# Side-chain preferences of a nanobody against ComFB

A largely helical face of the Bacillales competence protein ComFB mixes exposed hydrophobic side chains with amides and charges of both signs. A binder must cover the greasy surface without leaving the neighboring polar groups buried and unpaired. All structures and binding effects described here were computed, and none was tested experimentally.

Target sequence: MTEPILVNVTEEIVHGLVRFLLFGPEYQTFCHCEKCEMEIAAYTLNRLPSNYVSTAEAREEVYNKLNNPIYISLLNKEIIRAIYAVGKSQNHS

Starting nanobody: QLQLVESGGGLVQPGGSLRLSCEASGFTSPVPGLYWYRQAPGKQRELVAFILSDGSTNYADSVKGRFTISRDNAKNTVYLQMNSLRPEDTAIYYCVTFRLSSSGITFYWGKGTPVTVSS

In silico complex, binder last:
């Protein structure tokens, strides 16, 4: 018996990639704390379509479908945009 | 088997040039994105540059204008042309890609190619 799930695949993917991209040298001066990572993820998620699924099989199908050049390009570009947007709006005064 | 193999590293004088290559084998299609990281001894790894399958690129500020990334999709190979090298570019350079699959996000790292810039 497979228990039902409710998962947004887009959210899982974004959380996994924010840290990967945030460790670039040009981003080393940005705050790496959990709050900043969450702000970057939230900014990104509000600009991407959600992908809610209710079974493990559907989750697998969405991951495989999203493994394509168009989606990967969108993902990278939106996360980079979010890193700069959060960095610009940081209050350091 | 899915594999990334870097080559082209070596010893070079400051101001010199090197061209790194990263060949992706075992993938059934061109990788959607390929990322160059570097790690100097005792330091955190850092993203140097990446290129996406649509040709768009991104560079760390520390290498912008000196490094150029390009790809040959027919060979599933990405190149990093490194000009005007400085001692601070000394590091092991890794190529990285990822896939989305039932396992979630899987990162594939090459073994690395060392670059030493010294007089």
């Amino acid at each position: 018996m497979t228990e039902p799930i409710l998962v947004n695949v887009t959210e899982e993917i974004v959380h996994g990639l924010v840290r990967f991209l945030l460790f670039g040298p040009e981003y080393q001066t940005f705050c790496h704390c959990e709050k900043c990572e969450m702000e970057i993820a939230a900014y990104t998620l509000n600009r991407l379509p959600s992908n809610y699924v209710s079974t493990a099989e559907a989750r697998e199908e969405v991951y495989n479908k999203l493994n394509n050049p168009i989606y990967i390009s969108l993902l990278n570009k939106e996360i980079i945009r979010a890193i700069y947007a959060v960095g610009k709006s940081q209050n350091h005064s | 088997q899915l594999q990334l193999v870097e080559s082209g590293g070596g010893l070079v004088q400051p101001g010199g040039s090197l061209r790194l290559s990263c060949e992706a084998s075992g993938f059934t299609s061109p990788v959607p994105g390929l990322y160059w990281y570097r790690q100097a001894p005792g330091k955190q790894r850092e993203l140097v540059a990446f290129i996406l399958s649509d040709g768009s690129t991104n560079y760390a500020d520390s290498v912008k204008g000196r490094f150029t990334i390009s790809r040959d999709n027919a060979k599933n190979t990405v190149y990093l042309q490194m000009n005007s090298l400085r001692p601070e570019d000394t590091a092991i350079y890794y190529c990285v890609t990822f896939r989305l699959s039932s396992s979630g996000i899987t990162f594939y790292w090459g073994k690395g190619t060392p670059v030493t810039v010294s007089s």

Numbering runs sequentially along each chain, without an antibody scheme. Each trial made substitutions in the working design, the best nanobody so far, and was compared with it.

## CDR3 beside target L66 and N67

Trial 1 made L100Y/G104V in CDR3. L100 lay against target I13, L66, N67 and Y71, with a backbone hydrogen bond to N67, while G104 grazed target R59 and Y63. Carrying both substitutions, the binder was predicted to attach far less firmly. No reliable bound arrangement emerged, so contacts could not explain the loss.

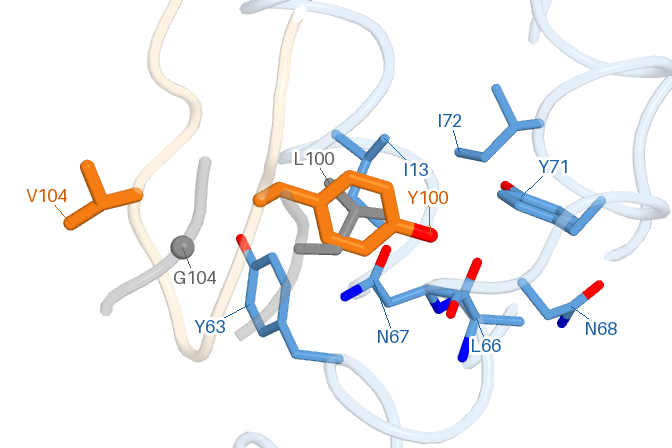
L100Y/G104V near target I13, Y63, L66 and Y71, with old side chains gray, new ones orange and target residues blue. Dashes in these pictures mark polar contacts in a single prediction; some don't hold up in repeat predictions, and the text doesn't count them.

Trial 2, L100W/S102N, replaced the same leucine and a serine that touched target E60 and made a backbone hydrogen bond to R59. The direction of modeled binding was downward. W100 kept the leucine's contacts and added target I72 and L75, while N102 traded the R59 bond for one to E60. Binder I105 lost target L17, suggesting that the loop accommodated the pair at a cost elsewhere.

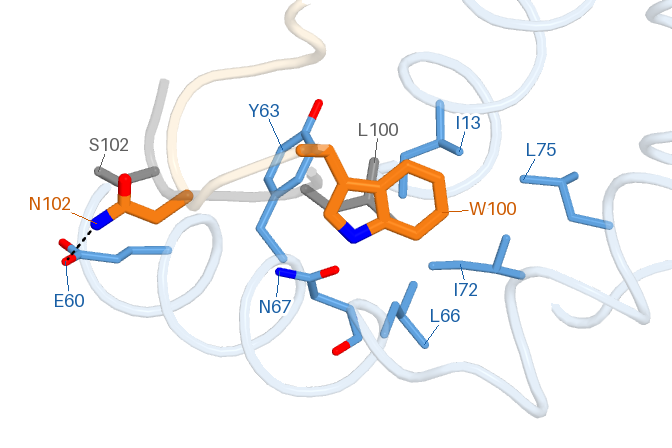
L100W/S102N beside target I13, E60, L66, I72 and L75.

## CDR2 and the CDR3 tip

Trial 3 introduced N58Y/R99Q. N58 in CDR2 only brushed target E26, Y27 and I80, as R99 did target N67. With the pair in place, predicted binding rose, and this became the working design. Y58 rested on target Y27 and I80 and hydrogen-bonded to Y27, while binder S56 gained a hydrogen bond to target K77. Q99 remained peripheral. The ring's longer reach plausibly helped, although its effect was not isolated.

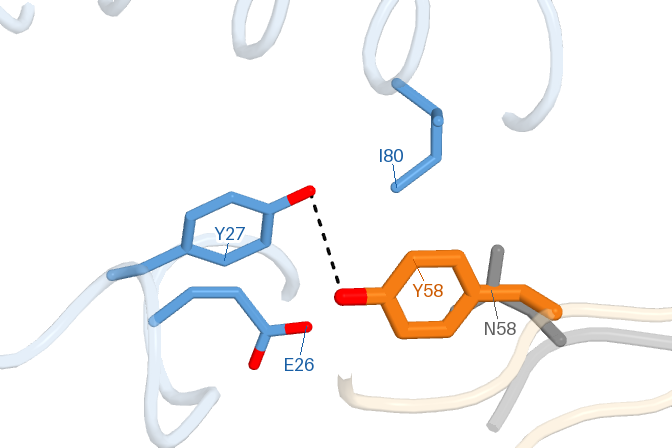
N58Y beside target E26, Y27 and I80.

Trial 4, S53M/S102D, changed one serine skimming target P69 and another contacting target R59 and E60. This binder was expected to hold much less firmly. M53 settled against P69, but D102 put a negative charge close to E60, making repulsion a likely contributor. Hydrogen bonds to target F23, E26 and S73 also disappeared.

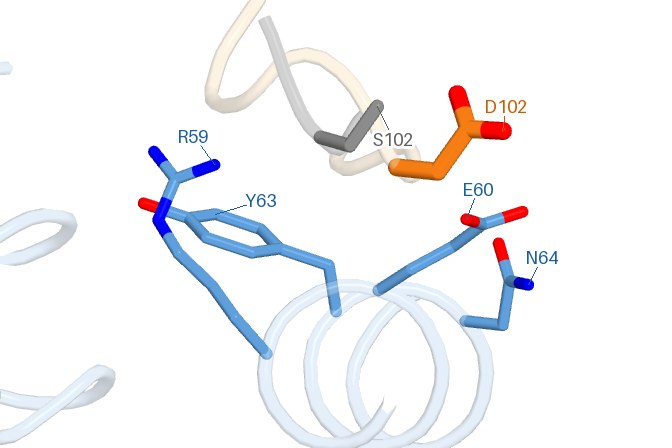
S102D among target R59, E60, Y63 and N64.

Trial 5, Y58E/S102G, replaced the tyrosine on target Y27 and I80 and the serine beside target R59 and E60. Computed binding moved upward, and both substitutions were kept. E58 lay against target F23 and I80, and G102 formed a backbone hydrogen bond to target N64. Binder P32 and L100 gained target P69 and Y63, respectively. Glycine permits backbone angles that other residues disfavor and may have let the loop seat better.

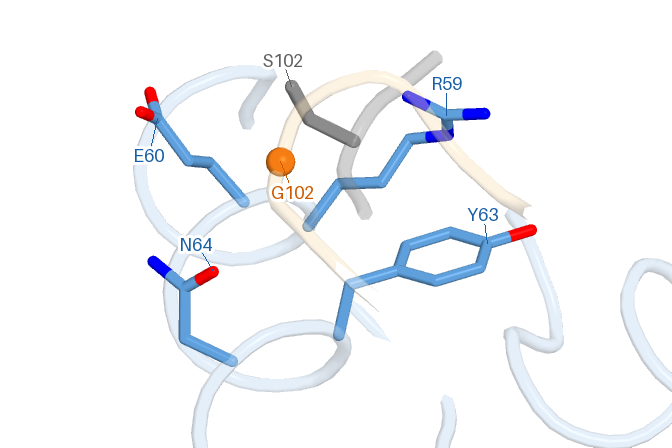
S102G among target R59, E60, Y63 and N64.

Trial 6, D54S/G102S, altered the aspartate salt-bridged to target K77 and the glycine bonded to target N64. With the two serines in place, predicted binding fell. S54 found no stable partner, and S102 touched target E60 without the N64 bond. Either lost interaction could have accounted for the decline.

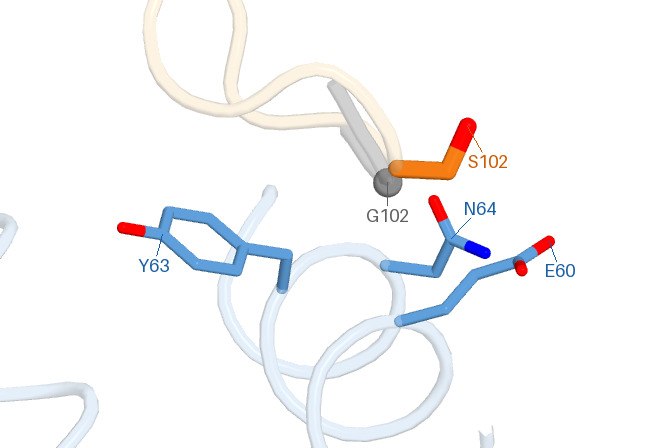
G102S beside target E60, Y63 and N64.

Trial 7 made S56E/G104I, at residues then in marginal contact with target K77 and Y63, respectively. The binder was predicted to attach far more weakly. Yet E56 formed a salt bridge with K77, binder S103 gained hydrogen bonds to target R59, and I104 still grazed Y63. The contacts did not explain the result; a branched residue at 104 may have strained the loop.

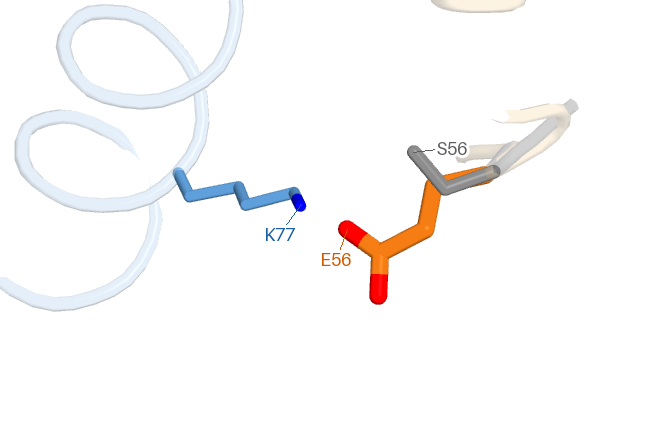
S56E beside target K77.

## The hydrophobic face of the helices

Trial 8 tested Y59F/L100M. Y59 skimmed target F23, while L100 nestled among target I13, Y63, L66, N67 and Y71. The modeled effect on binding was downward. M100 retained those partners and added target I72, but F59 had no lasting contact and binder P32 lost target P69. Methionine's flexibility may have made it costlier to hold in place.

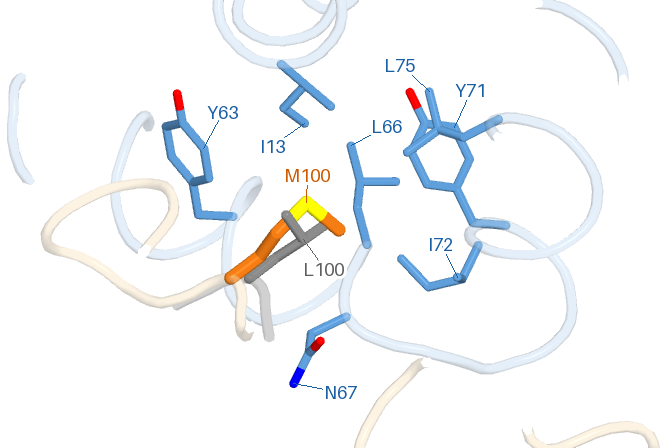
L100M among target I13, Y63, L66, Y71 and I72.

Trial 9, G104A/F107L, changed the glycine near target Y63 and a ring covering target L17 and F20. With these in place, predicted binding fell sharply. L107 reached only F20, and A104 stayed marginal, although binder S103 gained contact with Y63. Reduced hydrophobic coverage, a stiffer loop or both were plausible causes.

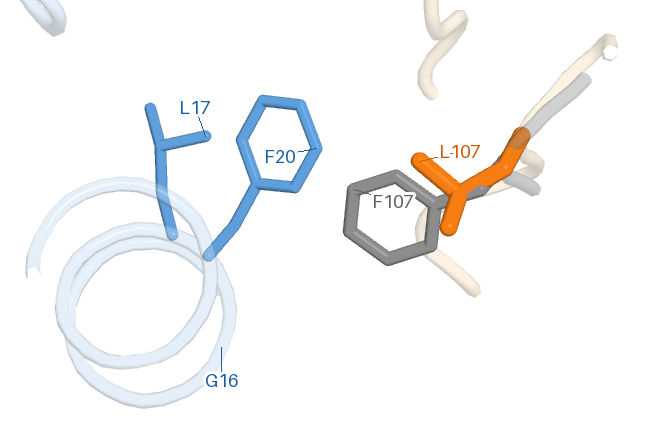
F107L beside target G16, L17 and F20.

Trial 10 introduced E58F/S101G. E58 lay on target F23 and I80, and S101 lightly touched target Y63 and N64. Carrying this pair, the binder was expected to attach more firmly, and it became the working design. F58 rested on I80 alone, while G101 remained peripheral. No added contact explained the gain, but phenylalanine may have suited the nonpolar I80 better than a carboxylate, and glycine may have eased the turn.

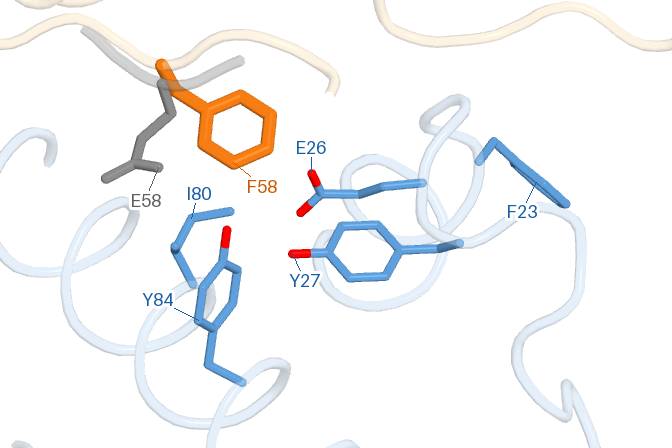
E58F near target F23, Y27, I80 and Y84.

## Around target S73, N76 and K77

Trial 11 made Y35L/D54T. Y35 in CDR1 contacted target F20 and L21 and hydrogen-bonded to N76; D54 hydrogen-bonded to target S73 and paired with K77. Computed binding went steeply downward. The complex could not be modeled with confidence, leaving the cause uncertain, though leucine lacks tyrosine's hydroxyl and threonine lacks aspartate's charge.

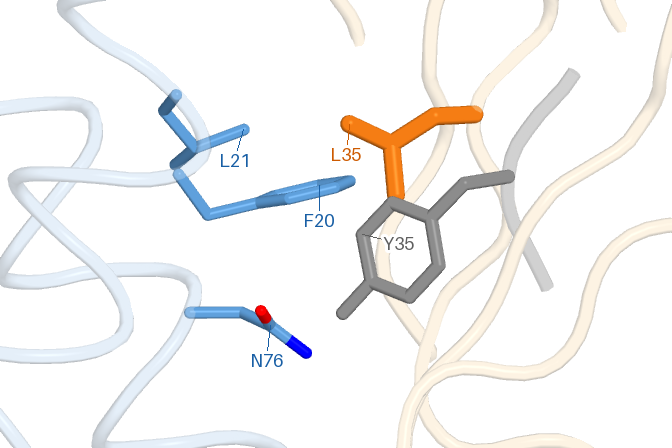
Y35L beside target F20, L21 and N76.

Trial 12, F98Y/F107V, changed two rings lying on target L17 and F20, with F98 also reaching I72. With both substitutions present, predicted binding dropped greatly. Y98 gained a hydrogen bond to target N76 but left I72, V107 scarcely reached F20, and binder I105 lost target G16. The new bond apparently could not repay the lost hydrophobic packing.

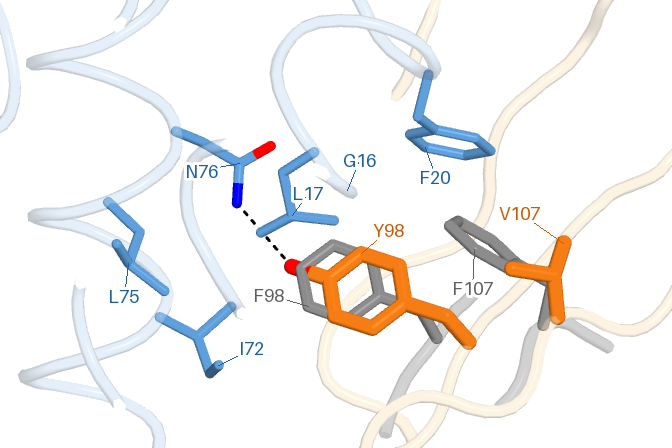
F98Y/F107V beside target L17, F20, I72 and N76.

Trial 13 tested L52D/Q99R. L52 lay across target S73, N76 and K77, and Q99 brushed target N67. The binder was predicted to hold less firmly. D52 hydrogen-bonded to S73 and salt-bridged to K77 but left N76, while R99 stayed peripheral. Binder Y35 and Y37 lost target F20 and gained I80 and L21, respectively. That rearrangement, or the cost of stripping water from aspartate, may have outweighed the new bonds.

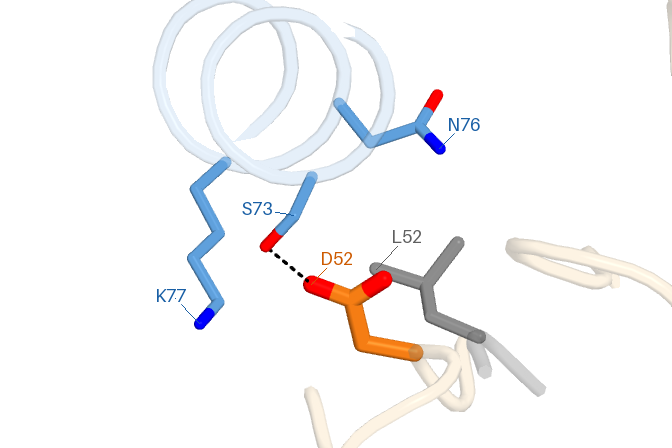
L52D beside target S73, N76 and K77.

Trial 14, L52T/D54Q, replaced the same leucine and the aspartate bonded to target S73 and K77. The direction of modeled binding was strongly downward. T52 touched only target N76, and Q54 kept the S73 bond without the salt bridge. Binder Y35 and I105 also lost some packing. Reduced coverage and the missing charge probably both mattered.

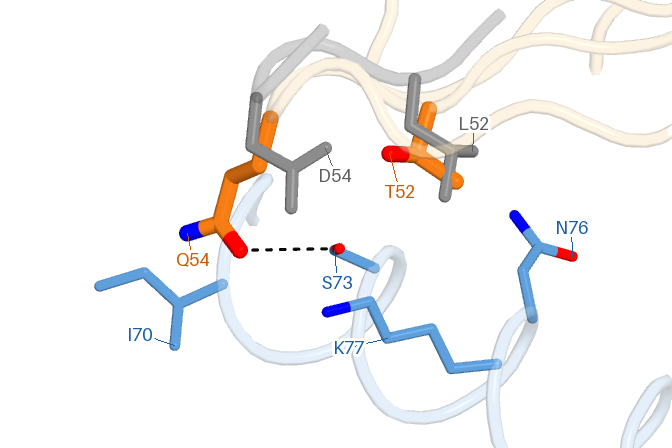
L52T/D54Q beside target S73, N76 and K77.

## The patch around target I13 and Y71

Trial 15, D54S/L100I, changed the partner of target S73 and K77 together with the leucine among target I13, Y63, L66, N67 and Y71. With these in place, expected binding fell steeply. I100 preserved the leucine's contacts and added target I72, whereas S54 had no steady partner and binder S56 lost its K77 bond. The lost polar network was a likely cause, although isoleucine's different branching could have contributed.

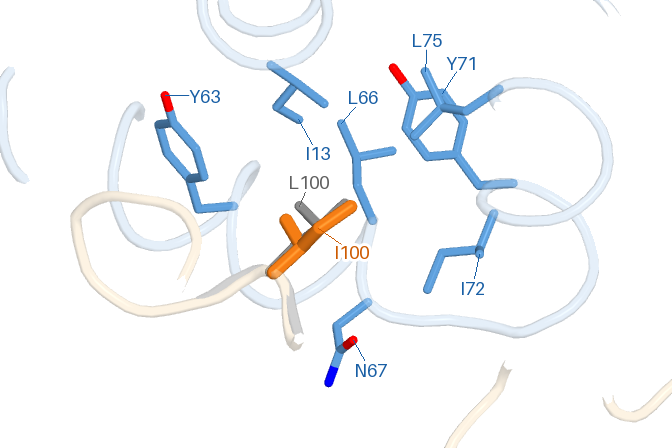
L100I among target I13, Y63, L66, Y71 and I72.

Trial 16, S53D/L100D, replaced the serine grazing target P69 and the leucine in that same patch. The binder was predicted to attach far less firmly, and no dependable complex was obtained. A carboxylate would probably be costly to bury among such largely nonpolar neighbors.

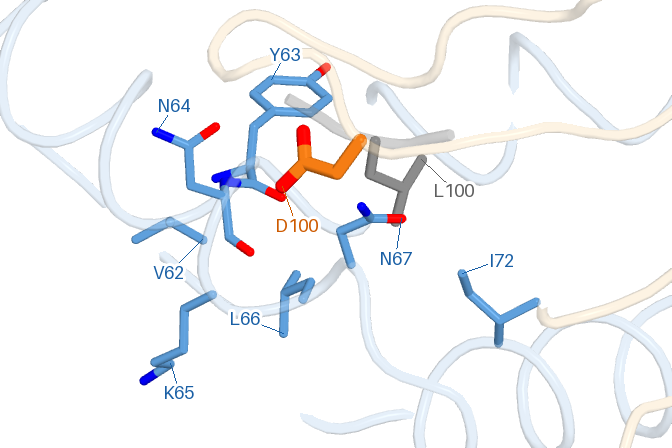
L100D, overlaid on the working design's pose, near target Y63, L66, N67 and I72.

## What the site favored

The best design came from trial 10 and differed from the start by N58F/R99Q/S101G/S102G. Its interface was modeled with confidence, and its predicted binding was far better than the starting nanobody's.

Final nanobody: QLQLVESGGGLVQPGGSLRLSCEASGFTSPVPGLYWYRQAPGKQRELVAFILSDGSTFYADSVKGRFTISRDNAKNTVYLQMNSLRPEDTAIYYCVTFQLGGSGITFYWGKGTPVTVSS

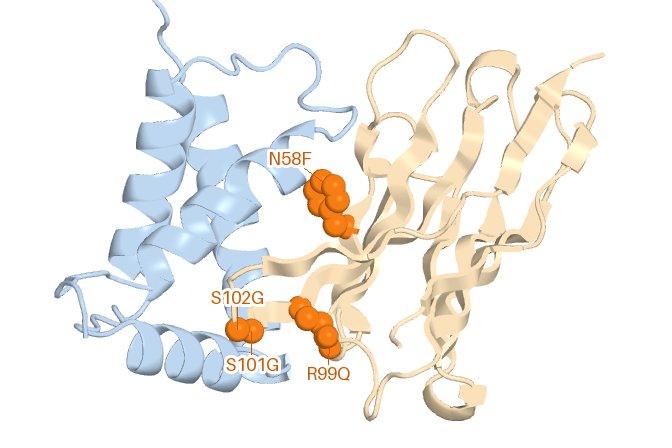
The final complex, with the target pale blue, the binder pale orange and the side chains changed by N58F/R99Q/S101G/S102G as orange spheres.

The predictions favored a broad hydrophobic surface on the binder: aromatic Y35, Y37, F98 and F107 around target F20, aliphatic L100 and I105 near target I13, and F50 and F58 on target I80. They also favored selected polar contacts, with Y35 bonded to target N76 and an acidic D54, beside nonpolar L52, engaging target S73 and K77. At binder positions 101, 102 and 104, they favored glycine.

The predictions disfavored variants with smaller side chains at binder positions 35 or 107, polar residues at 52, no charge at 54, an acid at 102 near target E60, or any tested replacement of L100 or G104. Extra contacts alone did not ensure better predicted binding. Because substitutions came in pairs, these preferences for individual positions remain inferences.